Interviewer: The target is a MarR family DNA-binding transcriptional regulator from Actinomycetes: MTRRSARAETLTRLVNEVFLSNGALLAAGDVLAGEVGLTATQWQVVGFLEDGPVSAAELARRRGLRRQSVQETVNRLLRNGMLTRLDNPADGRAPLLHLTPAARAALSTLGRRQAKWADGVASGIAPDDLAATLRTLRALRERLADGVAE

The starting minibinder is: SVSEDDLEYLGNVIRAFARLERERGGTLEDAFKNHLELVKNYFPGKSDAEVRRIATAVFLKYIRENL

Designer: All structures and binding outcomes here are computed, not measured.

Interviewer: How does the first trial, V13D+E37M+Y42W, fare?

Designer: Binder V13 rests on target P53, E37 on target L86 near D87, and Y42 on target L99, T100, P101 and R104. The variant ranks far worse than the start. No reliable complex is predicted, and the blame can't be divided among the mutations.

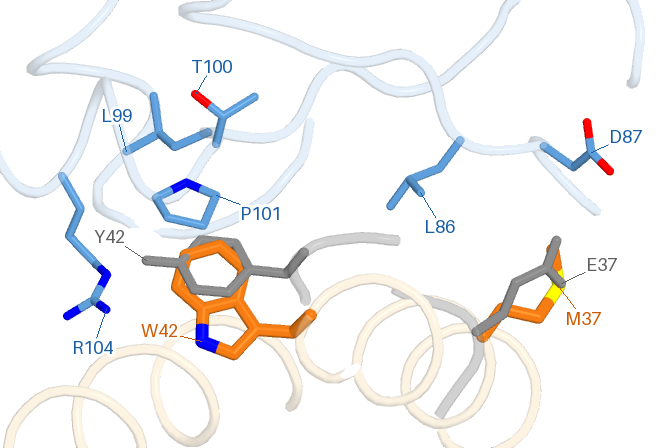
Y42W and E37M near target L86, D87 and L99 to P101, with old side chains gray, new ones orange and target residues blue. In every panel, a dashed line is a polar contact in that particular model; the text follows the consensus of the predictions, so the two can differ.

Interviewer: What about N34Q?

Designer: N34, on the binder's second helix, touches target P89. Predicted affinity hardly moves, so the start stays. Glutamine adds target L86 and a hydrogen bond to the target's D87 backbone, but binder F17 and L20 lose packing around P89, which may cancel the gain.

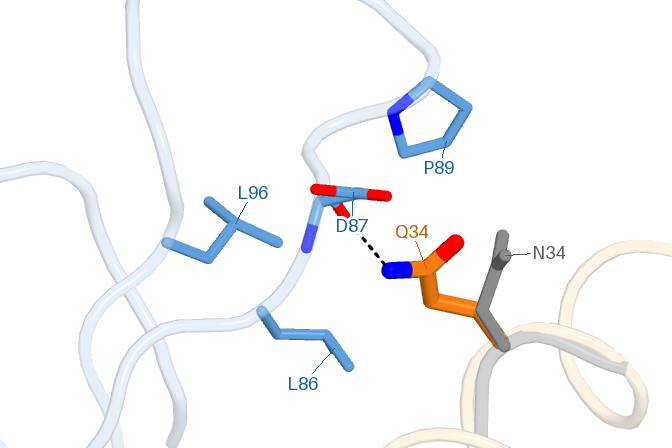
N34Q beside target L86, D87 and P89.

Interviewer: And L20E?

Designer: L20, on the first helix, lies against target loop residues P89 and A90. Computed binding goes down sharply, with no dependable docking. A charge may suit that nonpolar patch poorly.

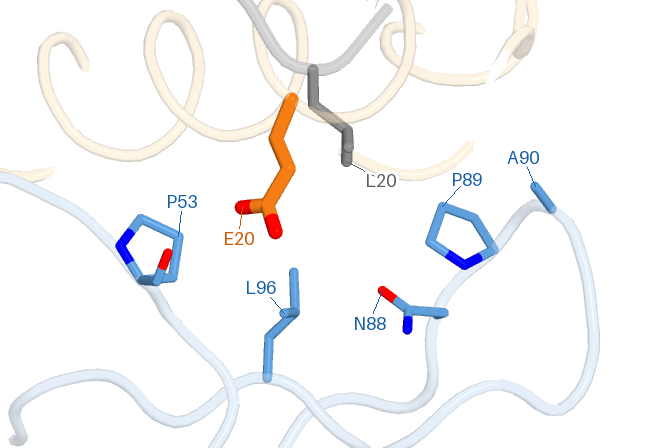
L20E near target P89 and A90.

Interviewer: What happens with A16K+L20F+F43W?

Designer: Besides L20's loop contact, A16 grazes target D51, G52 and P53, while binder F43 has no steady partner. This ranks far worse. The binder's placement becomes uncertain, perhaps through crowding by larger side chains.

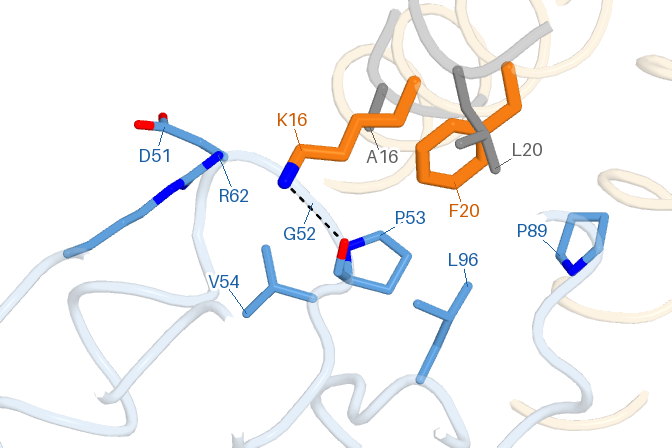
A16K and L20F near target D51, G52, P53 and P89.

Interviewer: And G45E?

Designer: G45 sits in a binder loop without lasting target contact. The design ranks about the same and isn't kept. Glutamate finds no partner either, which probably explains it.

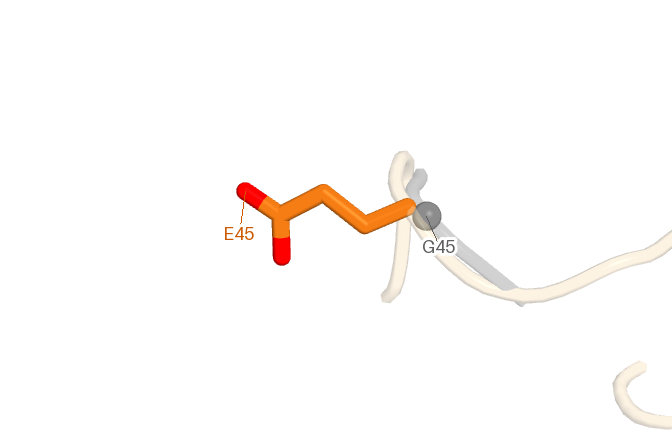
G45E, with no target residue close enough to draw.

Interviewer: How about A16N+F17L+L38Q?

Designer: A16 only brushes the target, but F17 covers target P53, L86, P89 and L96, and L38 meets target P53, L86 and H98. Predicted affinity falls steeply. No convincing complex emerges, plausibly because the hydrophobic center becomes smaller and more polar.

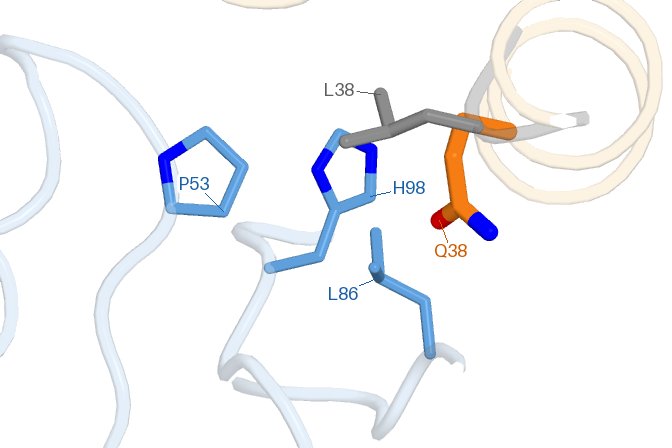
L38Q beside target P53, L86 and H98.

Interviewer: What does E21D do?

Designer: Binder E21 just reaches target P89. The variant ranks far worse, without a trustworthy bound structure. So faint a contact doesn't explain the loss.

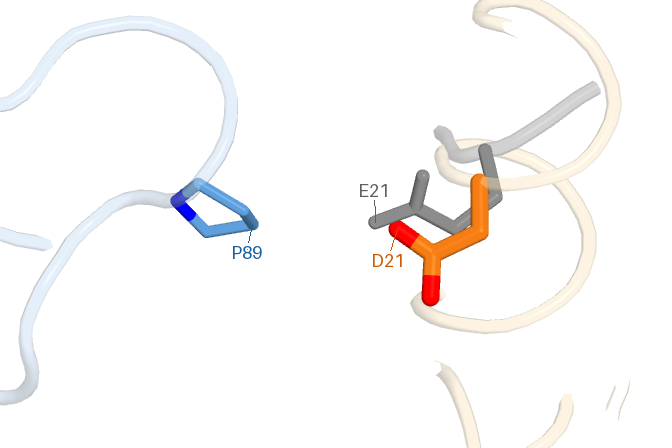
E21D near target P89.

Interviewer: And E37P+N41R+Y42A?

Designer: On the second helix, E37 touches target L86, N41 hydrogen-bonds to target H98 and the R85 backbone, and Y42 covers target L99 to P101 and R104. Computed binding goes far down, and the docking is unresolved. Proline may distort the helix, arginine may misfit, and alanine gives up a broad ring.

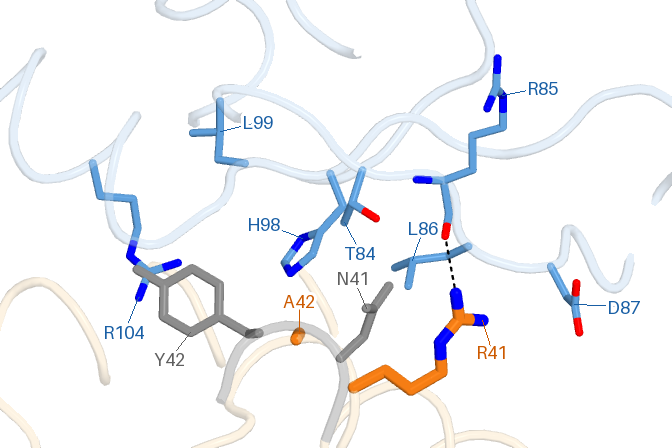
Y42A and N41R near target R85, H98, L99 and R104.

Interviewer: What about Y9V?

Designer: Y9, on the first helix, nestles against target E50, L99 and R104 and hydrogen-bonds to the L99 backbone. Predicted affinity falls a long way. No reliable complex remains, probably because valine has neither the ring's reach nor its hydroxyl.

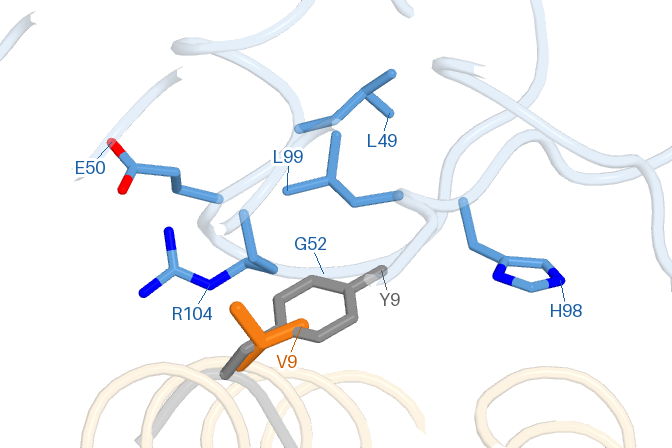
Y9V laid onto the earlier design's pose, near target E50, L99 and R104.

Interviewer: And D5L+N12L+N41L?

Designer: All three binder residues make hydrogen bonds: D5 to target R104 and S108, N12 to the target's E50 backbone, and N41 to target R85 and H98. This ranks far worse, with no settled placement. Leucine side chains can't hydrogen-bond, a likely cause, though no position is isolated.

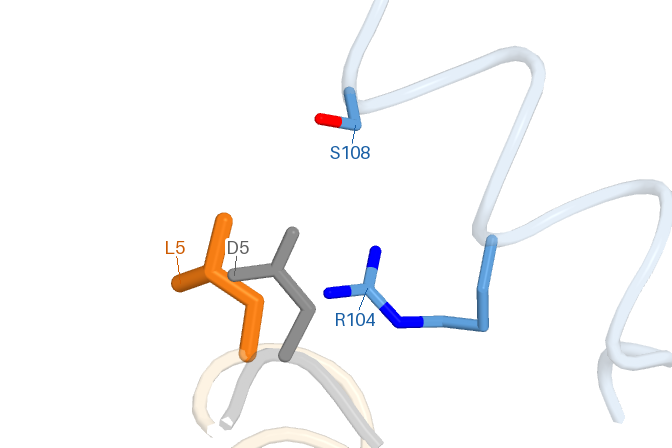
D5L laid onto the earlier design's pose, near target R104 and S108.

Interviewer: How does E37R+G45E+I63L fare?

Designer: E37 touches target L86 but sits near the like-charged D87, while binder G45 and I63 lack steady target contacts. It ranks better and becomes the running best. R37 keeps the L86 contact and hydrogen-bonds to the D87 backbone, and binder D5 gains a salt bridge with target R104. E45 and L63 find no partners. Relieved repulsion is a plausible reason, but E37R isn't tested alone.

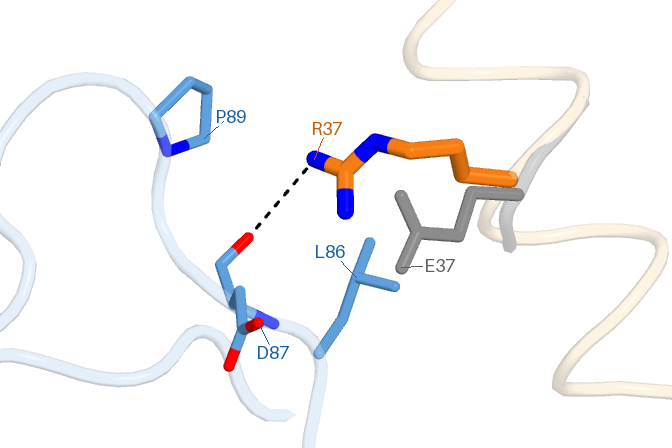
E37R beside target L86, D87 and P89.

Interviewer: From there, what about E8S+L38D+F43M?

Designer: E8 skims target R104, L38 sits on target P53, L86 and H98, and F43 now touches target P101. Computed binding goes down heavily, leaving no credible complex. Burying a charge at binder position 38 is one suspect.

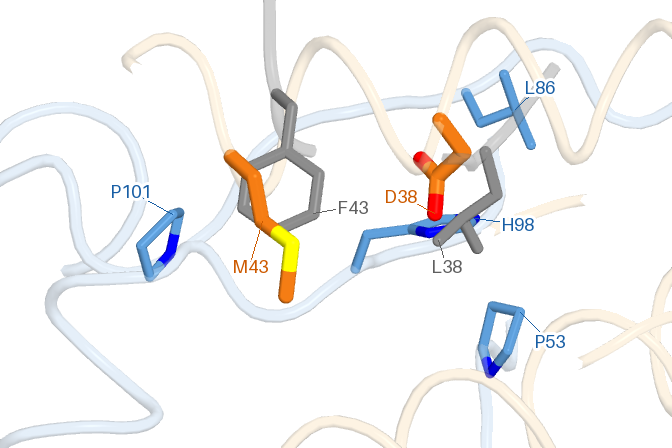
L38D and F43M near target P53, L86, H98 and P101.

Interviewer: And D5E+A16V+R37A?

Designer: D5 bonds to target R104 and S108, A16 grazes target D51 to P53, and R37 engages target L86 and D87. This ranks far worse. V16 gains packing on G52 and P53, but E5 loses the salt bridge and S108 bond, and A37 loses the D87 bond. Binder R19 also nears the like-charged target R62. Those costs seem to outweigh the packing.

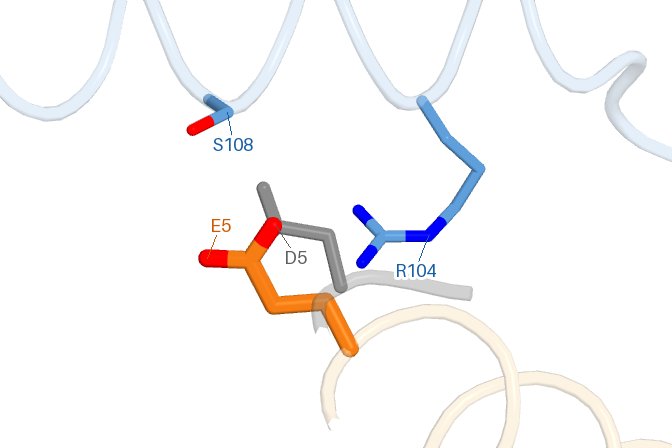
D5E beside target R104 and S108.

Interviewer: What happens with D5K+R24Q+L38T?

Designer: D5 and L38 have the contacts just described, and R24 brushes target A90. Predicted affinity falls sharply. Q24 hydrogen-bonds to the target's P89 backbone, but K5 retains only a backbone bond to target R104, and binder T38 and F17 both lose target P53. Charge reversal and thinner packing may both contribute.

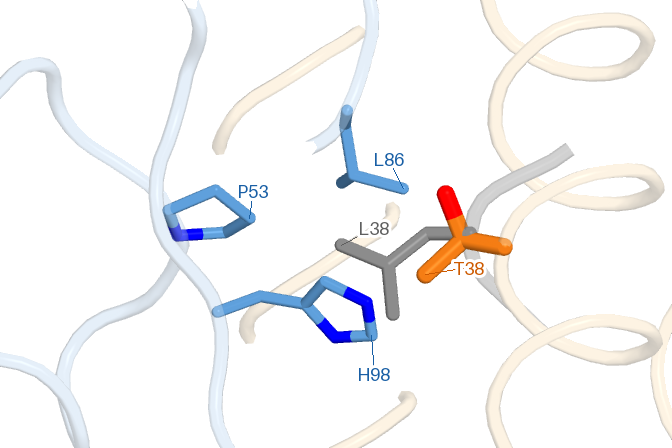
L38T near target P53, L86 and H98.

Interviewer: And V13I?

Designer: Binder V13 leans on target P53. The variant ranks far worse and has no clear docking. There may be no room for an extra carbon.

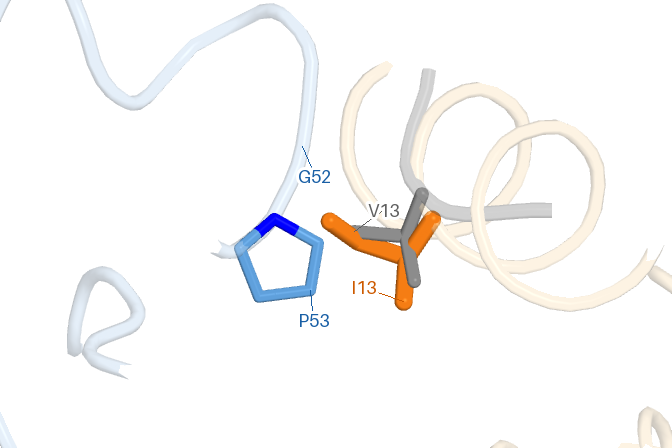
V13I beside target G52 and P53.

Interviewer: What about A16W?

Designer: Binder A16 still only grazes target D51, G52 and P53. Computed binding goes up, making this the running best. Tryptophan lies against target G52, P53 and L96 and hydrogen-bonds to the P53 backbone. Its ring apparently fills space that alanine leaves open, while supplying an NH donor.

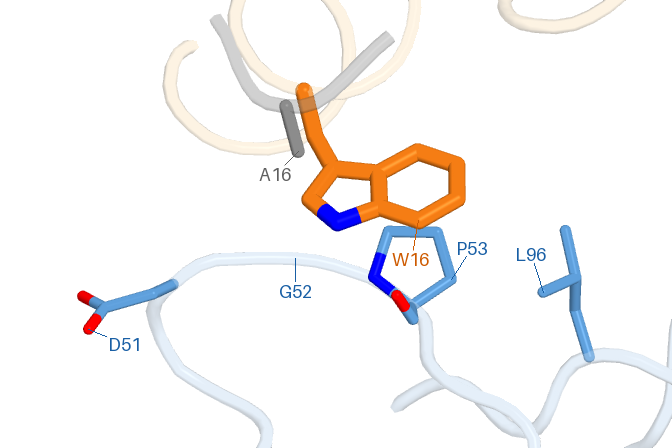
A16W beside target G52, P53 and L96.

Interviewer: How does L20P do?

Designer: Binder L20 now makes only glancing contact with target P89 and A90. Predicted affinity falls steeply. Proline has no steady partner, and binder D5, R24 and F43 lose contacts too, suggesting that a disturbed helix shifts the interface.

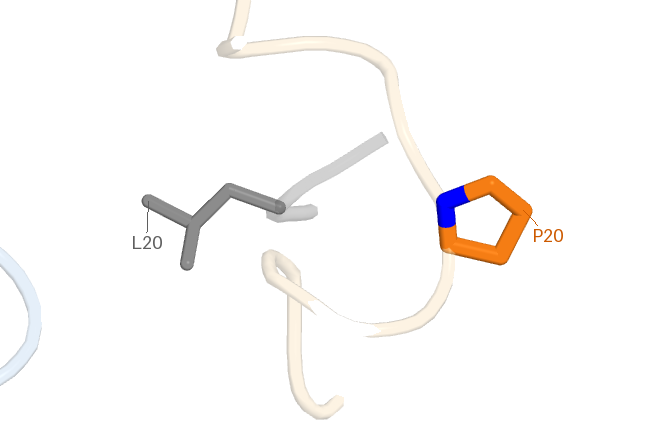
L20P with the old binder laid onto the new pose and no target residue close enough to draw.

Interviewer: And E8K+L20E+R37E?

Designer: E8 skims target R104, L20 skims target P89 and A90, and R37 engages target L86 and D87. It ranks worse. K8 and E20 have no stable contacts, E37 loses the D87 bond and most L86 contact, and binder F17 loses P89. Returning an acid near D87 may contribute.

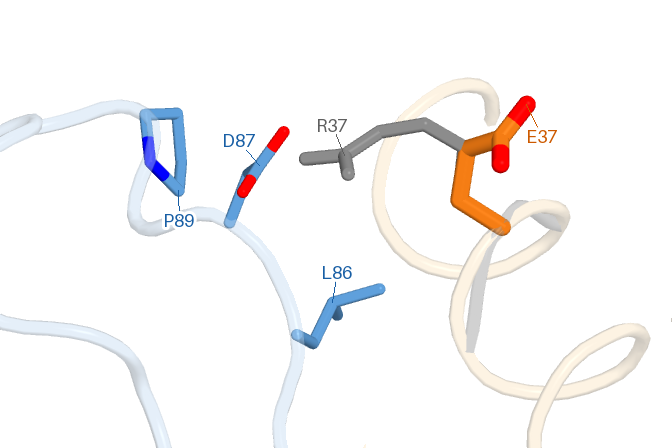
R37E near target L86, D87 and P89.

Interviewer: Which design is best overall?

Designer: The one carrying A16W+E37R+G45E+I63L, which ranks far better than the start and has a confidently predicted interface: SVSEDDLEYLGNVIRWFARLERERGGTLEDAFKNHLRLVKNYFPEKSDAEVRRIATAVFLKYLRENL

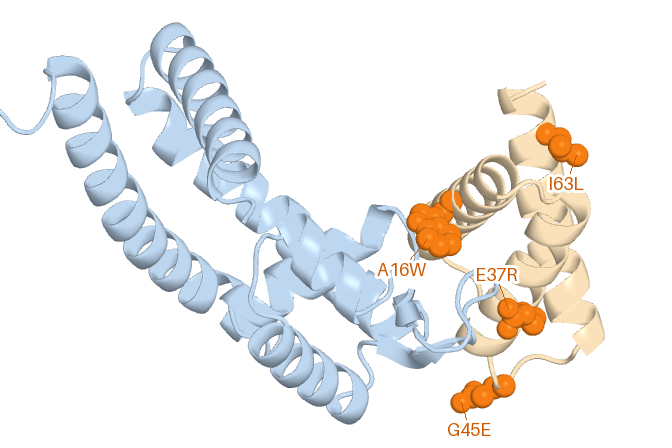
The final complex, with the target pale blue, the binder pale orange and side chains that differ from the start as orange spheres.

Interviewer: What does this target want from a binder?

Designer: The predictions favor a hydrophobic center, with binder W16, F17 and L38 around target P53, L86 and L96, and aromatic Y9 and Y42 against target L99 and R104. Of these, W16 and Y9 have support from single mutations.

Around that center, they favor hydrogen-bond donors facing the target's backbone: binder N12 to E50, R24 to P89, R37 to D87 and N41 to R85. A short acid at binder position 5 suits target R104 and S108.

They disfavor shrinking binder Y9, enlarging V13 to isoleucine, shortening E21, and putting proline or glutamate at position 20. Less certainly, because the mutations come in groups, they also disfavor polar residues at binder position 38 and an acid facing target D87.